Side-chain swaps in a nanobody against ABC-three component system middle component 6

The target is ABC-three component system middle component 6 from Lactiplantibacillus plantarum.

Target sequence: MMLLVNKATRPENTIYHIAALINDVINNSCEGIDFSSLYKVIINKFYDKQQLNSTSYMLALDFLFLVNKINIDKEGKIYVSQKNENN

Starting nanobody, numbered sequentially along the chain: QVQLQESGGGLVQAGGSLRLSCAASGRTDSISAVGWFRQAPGKEREFVATVGYRSGFTVYADFVKGRFTLSRDNAKNMVYLQMNSLKPEDTAVYYCGASRRLLFALLAAGYDYWGQGTQVTVSS

Computed backbone of the complex, before any changes:
């Protein structure tokens, strides 16, 4: 039974969990943050300098873009989406 | 518009090494990510590795397990894939792709420009 053997993906490493952490950081920021700096902030703040799977991080950003929470420019700077500001 | 040209493929015995190169030309200032994908006969194009062109942030597919190293020389508009400890299952045509955005970089659909590919064959 997978529940009896702790080999399953840990909750803190799921795409949904990582996306929630990213959302928390960017919603508490007044300006955009670059891709690499945000990755380091998430690790330092929530993973106590342990490794965060970079593939999962990339997928979490893709998810946030798909749900209209963020945009990323070609320089890798991440901005909170302004979708509802004018409506 | 961006043009990409892969080189460095060939035939190598299992356990051997190859270094693939991706030369970019044209409007290279528009590139945000460069990635390597591979395609074996009868299979889908598979993600191998990607790098943020300006940031240097690198992501590898899980099957790489430290065997491949991606590097870049932005002054020469070159991206390199060093492949060590090669296995027969690494046999494929390797493609480099370039994307104008750092989104969906693990998916082939996220790439705007493609090279023609270079064949890598690993014999047992």
């Amino acid at each position: 039974m997978m529940l009896l053997v702790n080999k399953a993906t840990r909750p803190e490493n799921t795409i949904y969990h990582i996306a929630a952490l990213i959302n928390d950081v960017i919603n508490n920021s007044c300006e955009g943050i670059d891709f690499s700096s945000l990755y380091k902030v998430i690790i330092n703040k929530f993973y106590d300098k342990q490794q965060l799977n970079s593939t999962s991080y990339m997928l979490a950003l893709d998810f946030l873009f798909l749900v209209n929470k963020i945009n990323i420019d070609k320089e890798g700077k991440i901005y909170v989406s302004q979708k509802n500001e004018n409506n | 518009q961006v043009q990409l040209q892969e080189s460095g493929g060939g035939l190598v015995q299992a356990g051997g090494s190859l270094r693939l190169s991706c030369a970019a030309s044209g409007r290279t200032d528009s590139i945000s990510a460069v990635g390597w994908f591979r395609q074996a006969p009868g299979k889908e194009r598979e993600f191998v590795a990607t790098v943020g062109y300006r940031s240097g942030f690198t992501v590898y597919a899980d099957f790489v397990k430290g065997r491949f190293t991606l590097s870049r020389d932005n002054a020469k508009n070159m991206v390199y894939l060093q492949m060590n400890s090669l296995k027969p299952e690494d046999t494929a045509v390797y493609y480099c792709g370039a994307s104008r955005r750092l989104l969906f970089a693990l998916l082939a659909a996220g790439y705007d420009y493609w090279g023609q590919g270079t064949q890598v064959t690993v014999s047992s």

All structures and binding outcomes here were predicted by a computer model, not measured.

The first candidate, R100->Y/F104->V in CDR3, ranked far worse than the starting sequence. R100 had no stable contact, but F104 had rested against the target's helical D62, F65 and L66, its backbone hydrogen bonding to D62. The model could not place the variant reliably. Valine may be too short to cover that patch, though the tyrosine could share the blame.

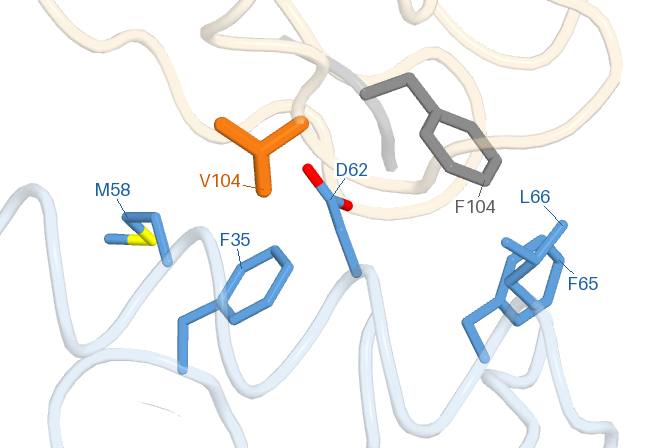
F104->V by target F35, M58, D62, F65 and L66, with the old side chain gray, the new one orange and target residues blue. Each close-up shows one of several predicted models, with close polar atoms joined by dashes; a bond that most other predictions lack is treated as absent in the text.

S32->L/L106->G came out behind in the prediction. In CDR1, S32 had hydrogen bonded to the backbone of target K74, while L106 in CDR3 lay against target T55, M58 and L59. Leucine has no side-chain donor and glycine has no side chain, so either swap might have cost something. The resulting pose was too uncertain to interpret.

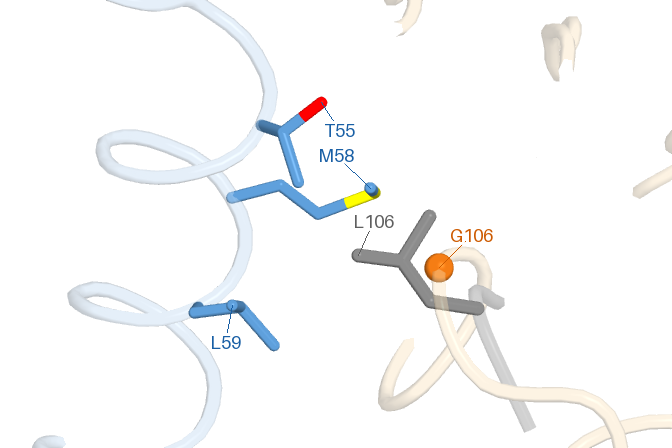
L106->G by target T55, M58 and L59.

S32->Q alone left predicted binding about level. Glutamine kept the hydrogen bond to the target's K74 backbone, and binder L103 picked up target L61. This CDR1 position apparently accepted a longer polar residue without benefit, and the starting design remained the parent sequence.

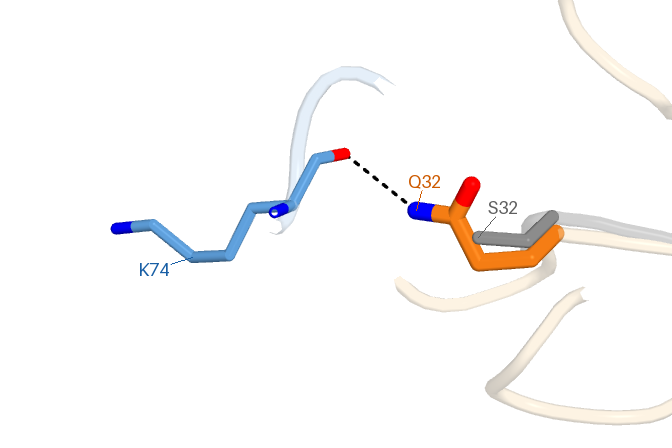
S32->Q by target K74.

V59->H/F104->L was predicted to weaken binding. V59 in CDR2 had sat on target S54, T55 and M58, and no dependable pose emerged for the variant. Histidine is bulkier and more polar than valine, while leucine offers target F65 no aromatic ring. Both are plausible costs that this pair could not separate.

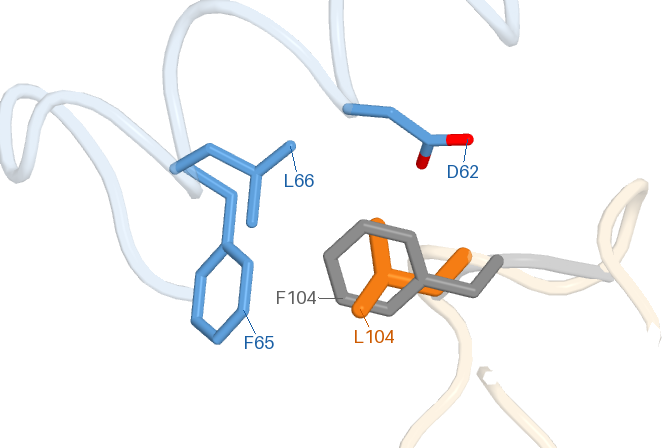
F104->L by target D62, F65 and L66.

With F57->S in CDR2, predicted binding was far weaker. The phenylalanine had covered target Y39, S54, Y57 and M58, and without it the model found no convincing placement. As a lone swap, this was good evidence that the largely aromatic and nonpolar patch needs more than a small polar side chain.

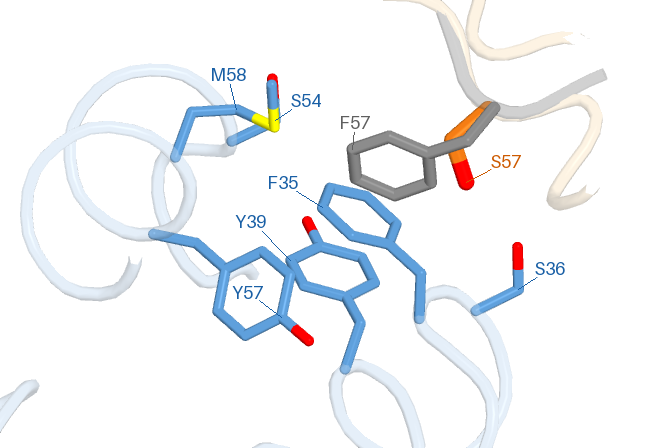
F57->S, overlaid on the earlier pose, by target F35, S36, Y39, S54, Y57 and M58.

S55->Q/L102->M scored above the parent sequence and replaced it. In CDR2, S55 had only grazed target S36, whereas glutamine lightly reached F35 and E75 as well. In CDR3, methionine leaned on target F35 as leucine had. Longer reach or a more adaptable fit around that ring may have helped, but neither swap can be credited alone.

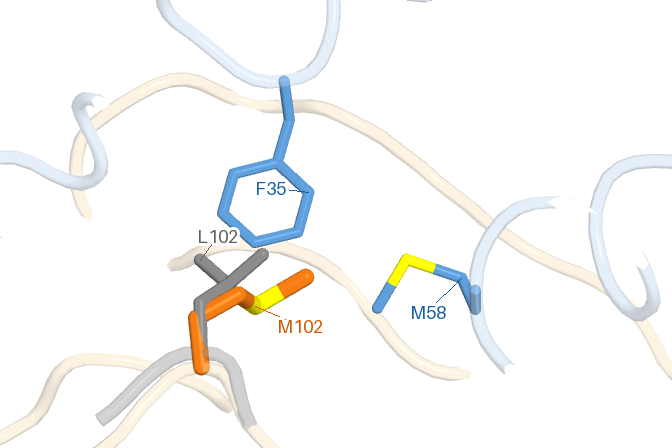
L102->M by target F35 and M58.

M102->I ranked worse than this new parent sequence. Isoleucine kept target F35 and added I72, so lost contacts did not explain the result. A side chain branched close to the backbone may fit here less comfortably than flexible methionine, which stayed.

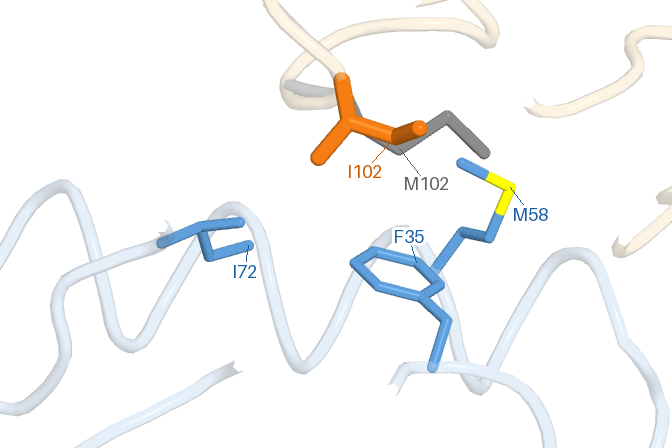
M102->I by target F35, M58 and I72.

F57->M/R101->K made little difference to the prediction and was not kept. Binder F57 by now touched target F35, S36, Y39, Y57 and M58, and methionine held all but M58, while binder Q55 settled against F35. In CDR3, lysine lost arginine's faint contact with target F65. A long nonpolar chain seemed a workable substitute for the ring.

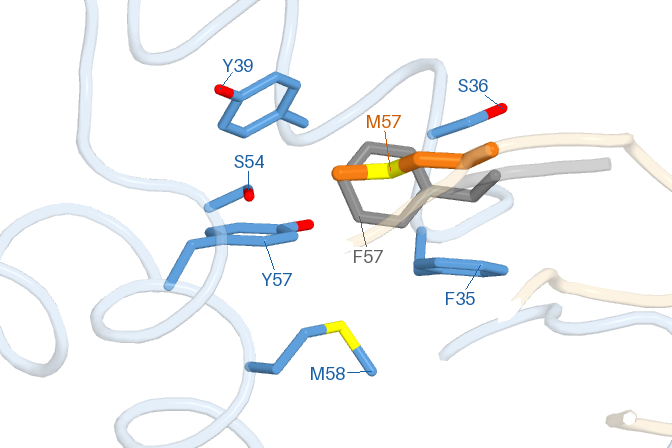
F57->M by target F35, S36, Y39, S54, Y57 and M58.

L103->W/F104->R came out far behind in the prediction. These CDR3 neighbors had both rested on target F65, with L103 also reaching I72 and F104 reaching D62 and L66. The variant had no trustworthy pose. Tryptophan may have been too large, or arginine ill suited to a mostly greasy surface despite the nearby aspartate.

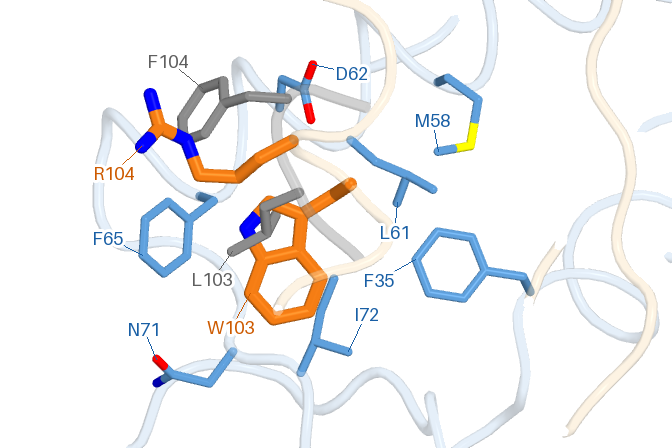
L103->W/F104->R, overlaid on the earlier pose, by target F35, M58, L61, D62, F65, N71 and I72.

L103->I ranked about even with the parent sequence, which was retained. Isoleucine met target F65 and I72 just as leucine had, suggesting that this spot between helix and strand tolerates different branching when size and hydrophobicity are preserved.

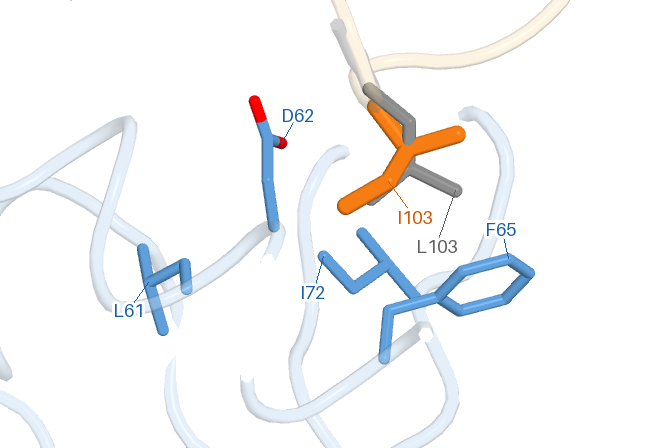
L103->I by target L61, D62, F65 and I72.

Predicted binding was much weaker for L103->A/L106->D, and the model could not settle on an arrangement. Alanine would struggle to span target F65 and I72, while aspartate would bring a charge to where leucine had met target T55, M58 and L59. Either could have disrupted the hydrophobic face of CDR3.

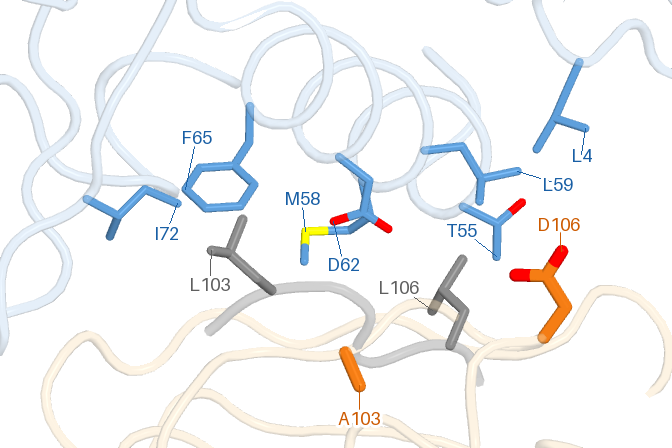
L103->A/L106->D, overlaid on the earlier pose, by target L4, T55, M58, L59, D62, F65 and I72.

F57->L/R101->K scored below the parent sequence. Leucine kept target F35, S36, Y39 and Y57 but lost M58, and lysine again made no lasting contact. The earlier methionine candidate had the same lysine and the same partners at position 57, so the difference points to leucine. The contacts did not show why, but its shorter, branched shape may fill the site less well.

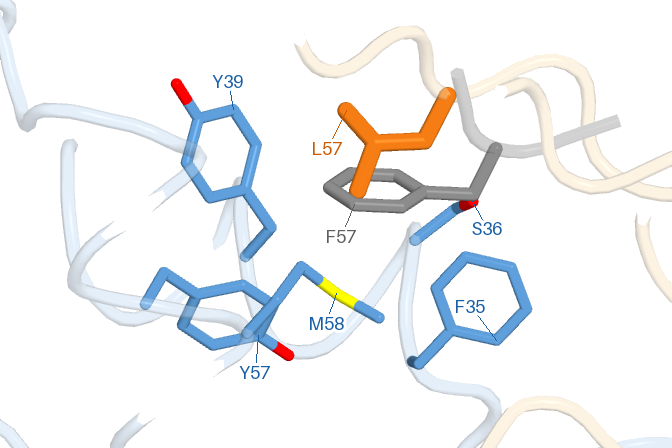
F57->L by target F35, S36, Y39, Y57 and M58.

G52->Y in CDR2 was predicted to strengthen binding greatly and became the parent sequence. Glycine had made no stable contact, whereas tyrosine lay against target F35 and M58, probably filling an empty space with aromatic surface. Nearby, binder R54 reached target E75, and binder Q55 hydrogen bonded to target D34 and pressed against F35. Binder F57 let go of target Y57, and binder V59 of target M58, but the trade was evidently favorable.

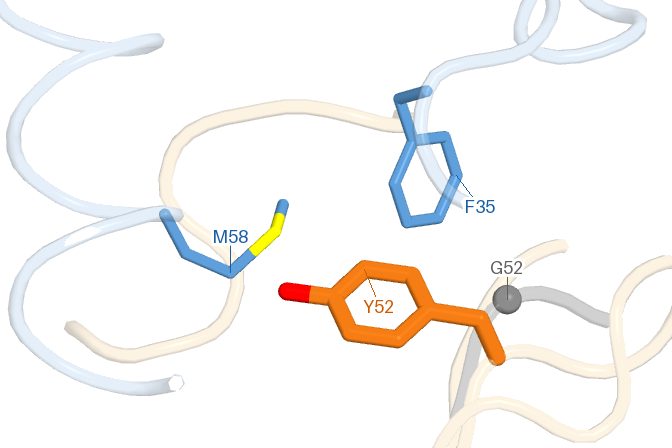
G52->Y by target F35 and M58.

T58->H in CDR2 left the ranking essentially unchanged. Both side chains merely brushed target S54, as might be expected at the rim of an interface. Binder M102 exchanged target F35 and K74 for E75 with no clear net effect, and threonine stayed.

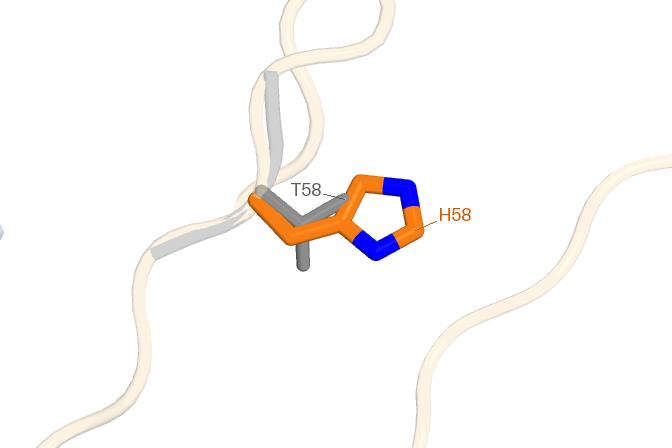
T58->H, with no target residue near enough to show.

L106->A also ranked alongside the parent sequence and was not adopted. Alanine gave up leucine's hold on target M58 and L59 and only skimmed T55. Other binder residues appeared to compensate: V59 regained target M58, L107 reached target L59, and the Y60 backbone hydrogen bonded to target S54. A large side chain at 106 was therefore dispensable in this background.

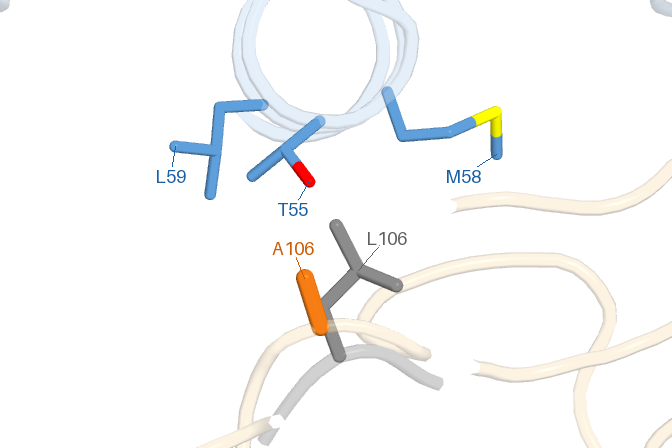
L106->A by target T55, M58 and L59.

For R54->K in CDR2, predicted binding held steady, so arginine remained. Lysine stayed against target E75 and formed a salt bridge with it, while binder M102 lost target K74. The ion pair brought no evident gain, perhaps because charges on a surface loop are already well satisfied by water.

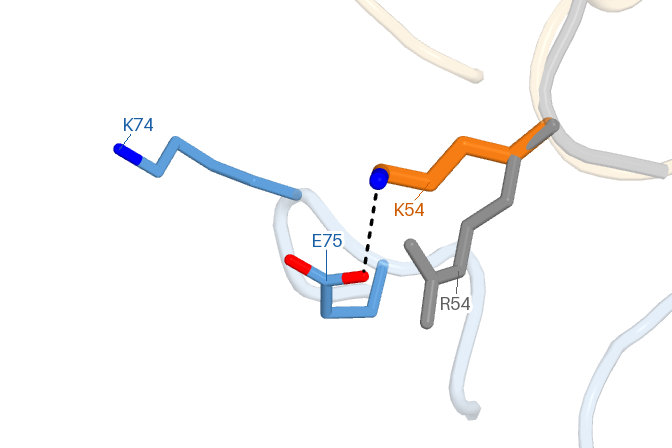
R54->K by target K74 and E75.

Y52->N ranked far worse. Asparagine scarcely reached target F35 and lost M58, and binder Q55 lost its hydrogen bond to target D34 along with its seat on F35 and S36. Binder F57 and V59 recovered target Y57 and M58, respectively, much as in the glycine version. The tyrosine thus seemed to support its neighbors as well as making its own contacts.

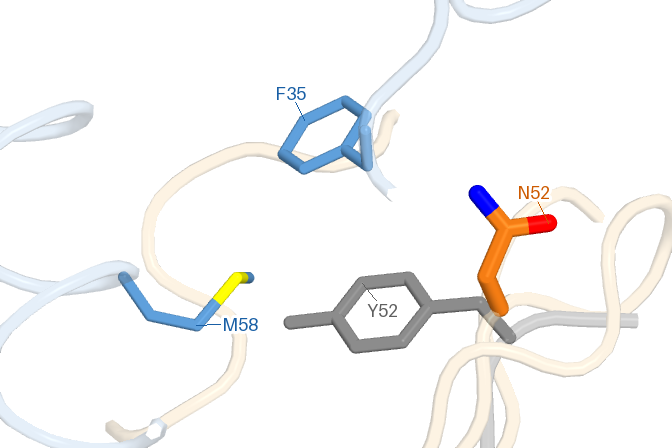
Y52->N by target F35 and M58.

A105->L in CDR3 came out ahead in the prediction and was carried forward. Neither residue touched the target consistently, and binder M102 lost target K74 and G76 while binder L106 lost target M58. The contacts do not explain the gain. Leucine might help support the loop's shape, but that is a guess.

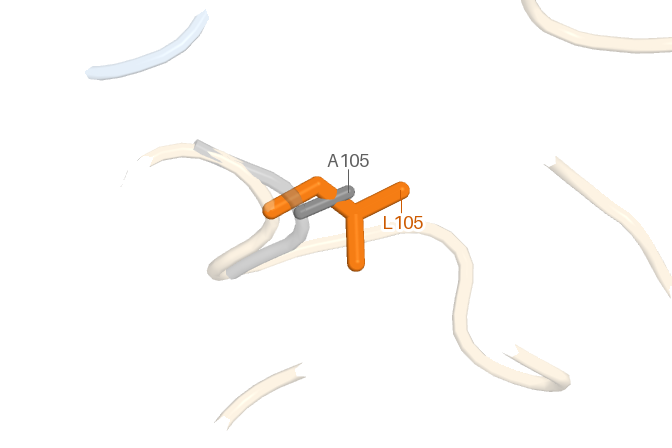
A105->L, with no target residue near enough to show.

Y52->D was predicted to weaken binding relative to that parent sequence. Aspartate kept target F35 but lost M58. Binder Q55 traded its close fit against target F35 and S36 for a hydrogen bond to S36, and the binder's Y60 backbone lost its bond to target T55. A new salt bridge from binder R54 to target E75 and the return of binder L106 to M58 did not make up for it. As with asparagine, a small polar group seemed a poor replacement for the ring.

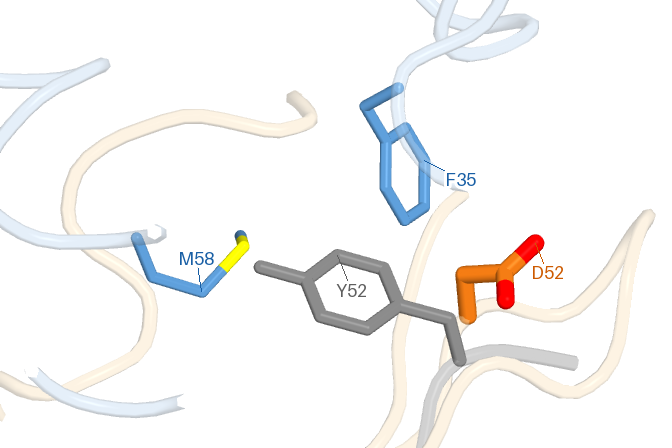
Y52->D by target F35 and M58.

The best design overall carried G52->Y/S55->Q/L102->M/A105->L. It ranked far better than the start and had a confidently modelled interface.

Final sequence: QVQLQESGGGLVQAGGSLRLSCAASGRTDSISAVGWFRQAPGKEREFVATVYYRQGFTVYADFVKGRFTLSRDNAKNMVYLQMNSLKPEDTAVYYCGASRRMLFLLLAAGYDYWGQGTQVTVSS

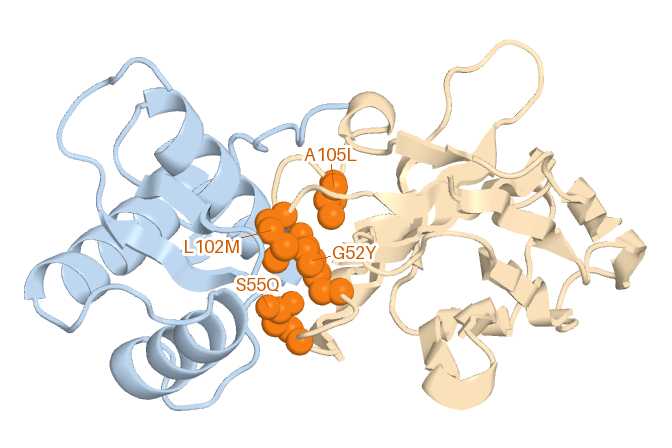
The final complex, with the target pale blue, the binder pale orange and side chains changed from the start as orange spheres.

The predictions favor a binder that covers this target's nonpolar helical surface with both CDR2 and CDR3. In CDR2, that means a large ring at 52, here tyrosine, against target F35 and M58, and phenylalanine or possibly methionine at 57 against target F35, S36 and Y39. In CDR3, they favor methionine over isoleucine at 102 by target F35 and I72, and accept leucine or isoleucine at 103 by target F65 and I72. F104, on target D62, F65 and L66, looks worth keeping, although it was only ever changed alongside another residue. Leucine at 105 was favored without a direct contact.

Polar contacts surround that core in the final model: binder Q55 bonds to target D34 and the E75 backbone, and in the framework, the binder's Y60 backbone bonds to target T55 and its D62 to target N53. Binder positions 32, 54, 58 and 106 each tolerated a single swap without gain. The predictions argue most clearly against small polar residues at 52 and 57, and more tentatively against leucine at 57 or against large changes of size or charge in CDR3's hydrophobic stretch. They also gave little reward for a salt bridge to target E75.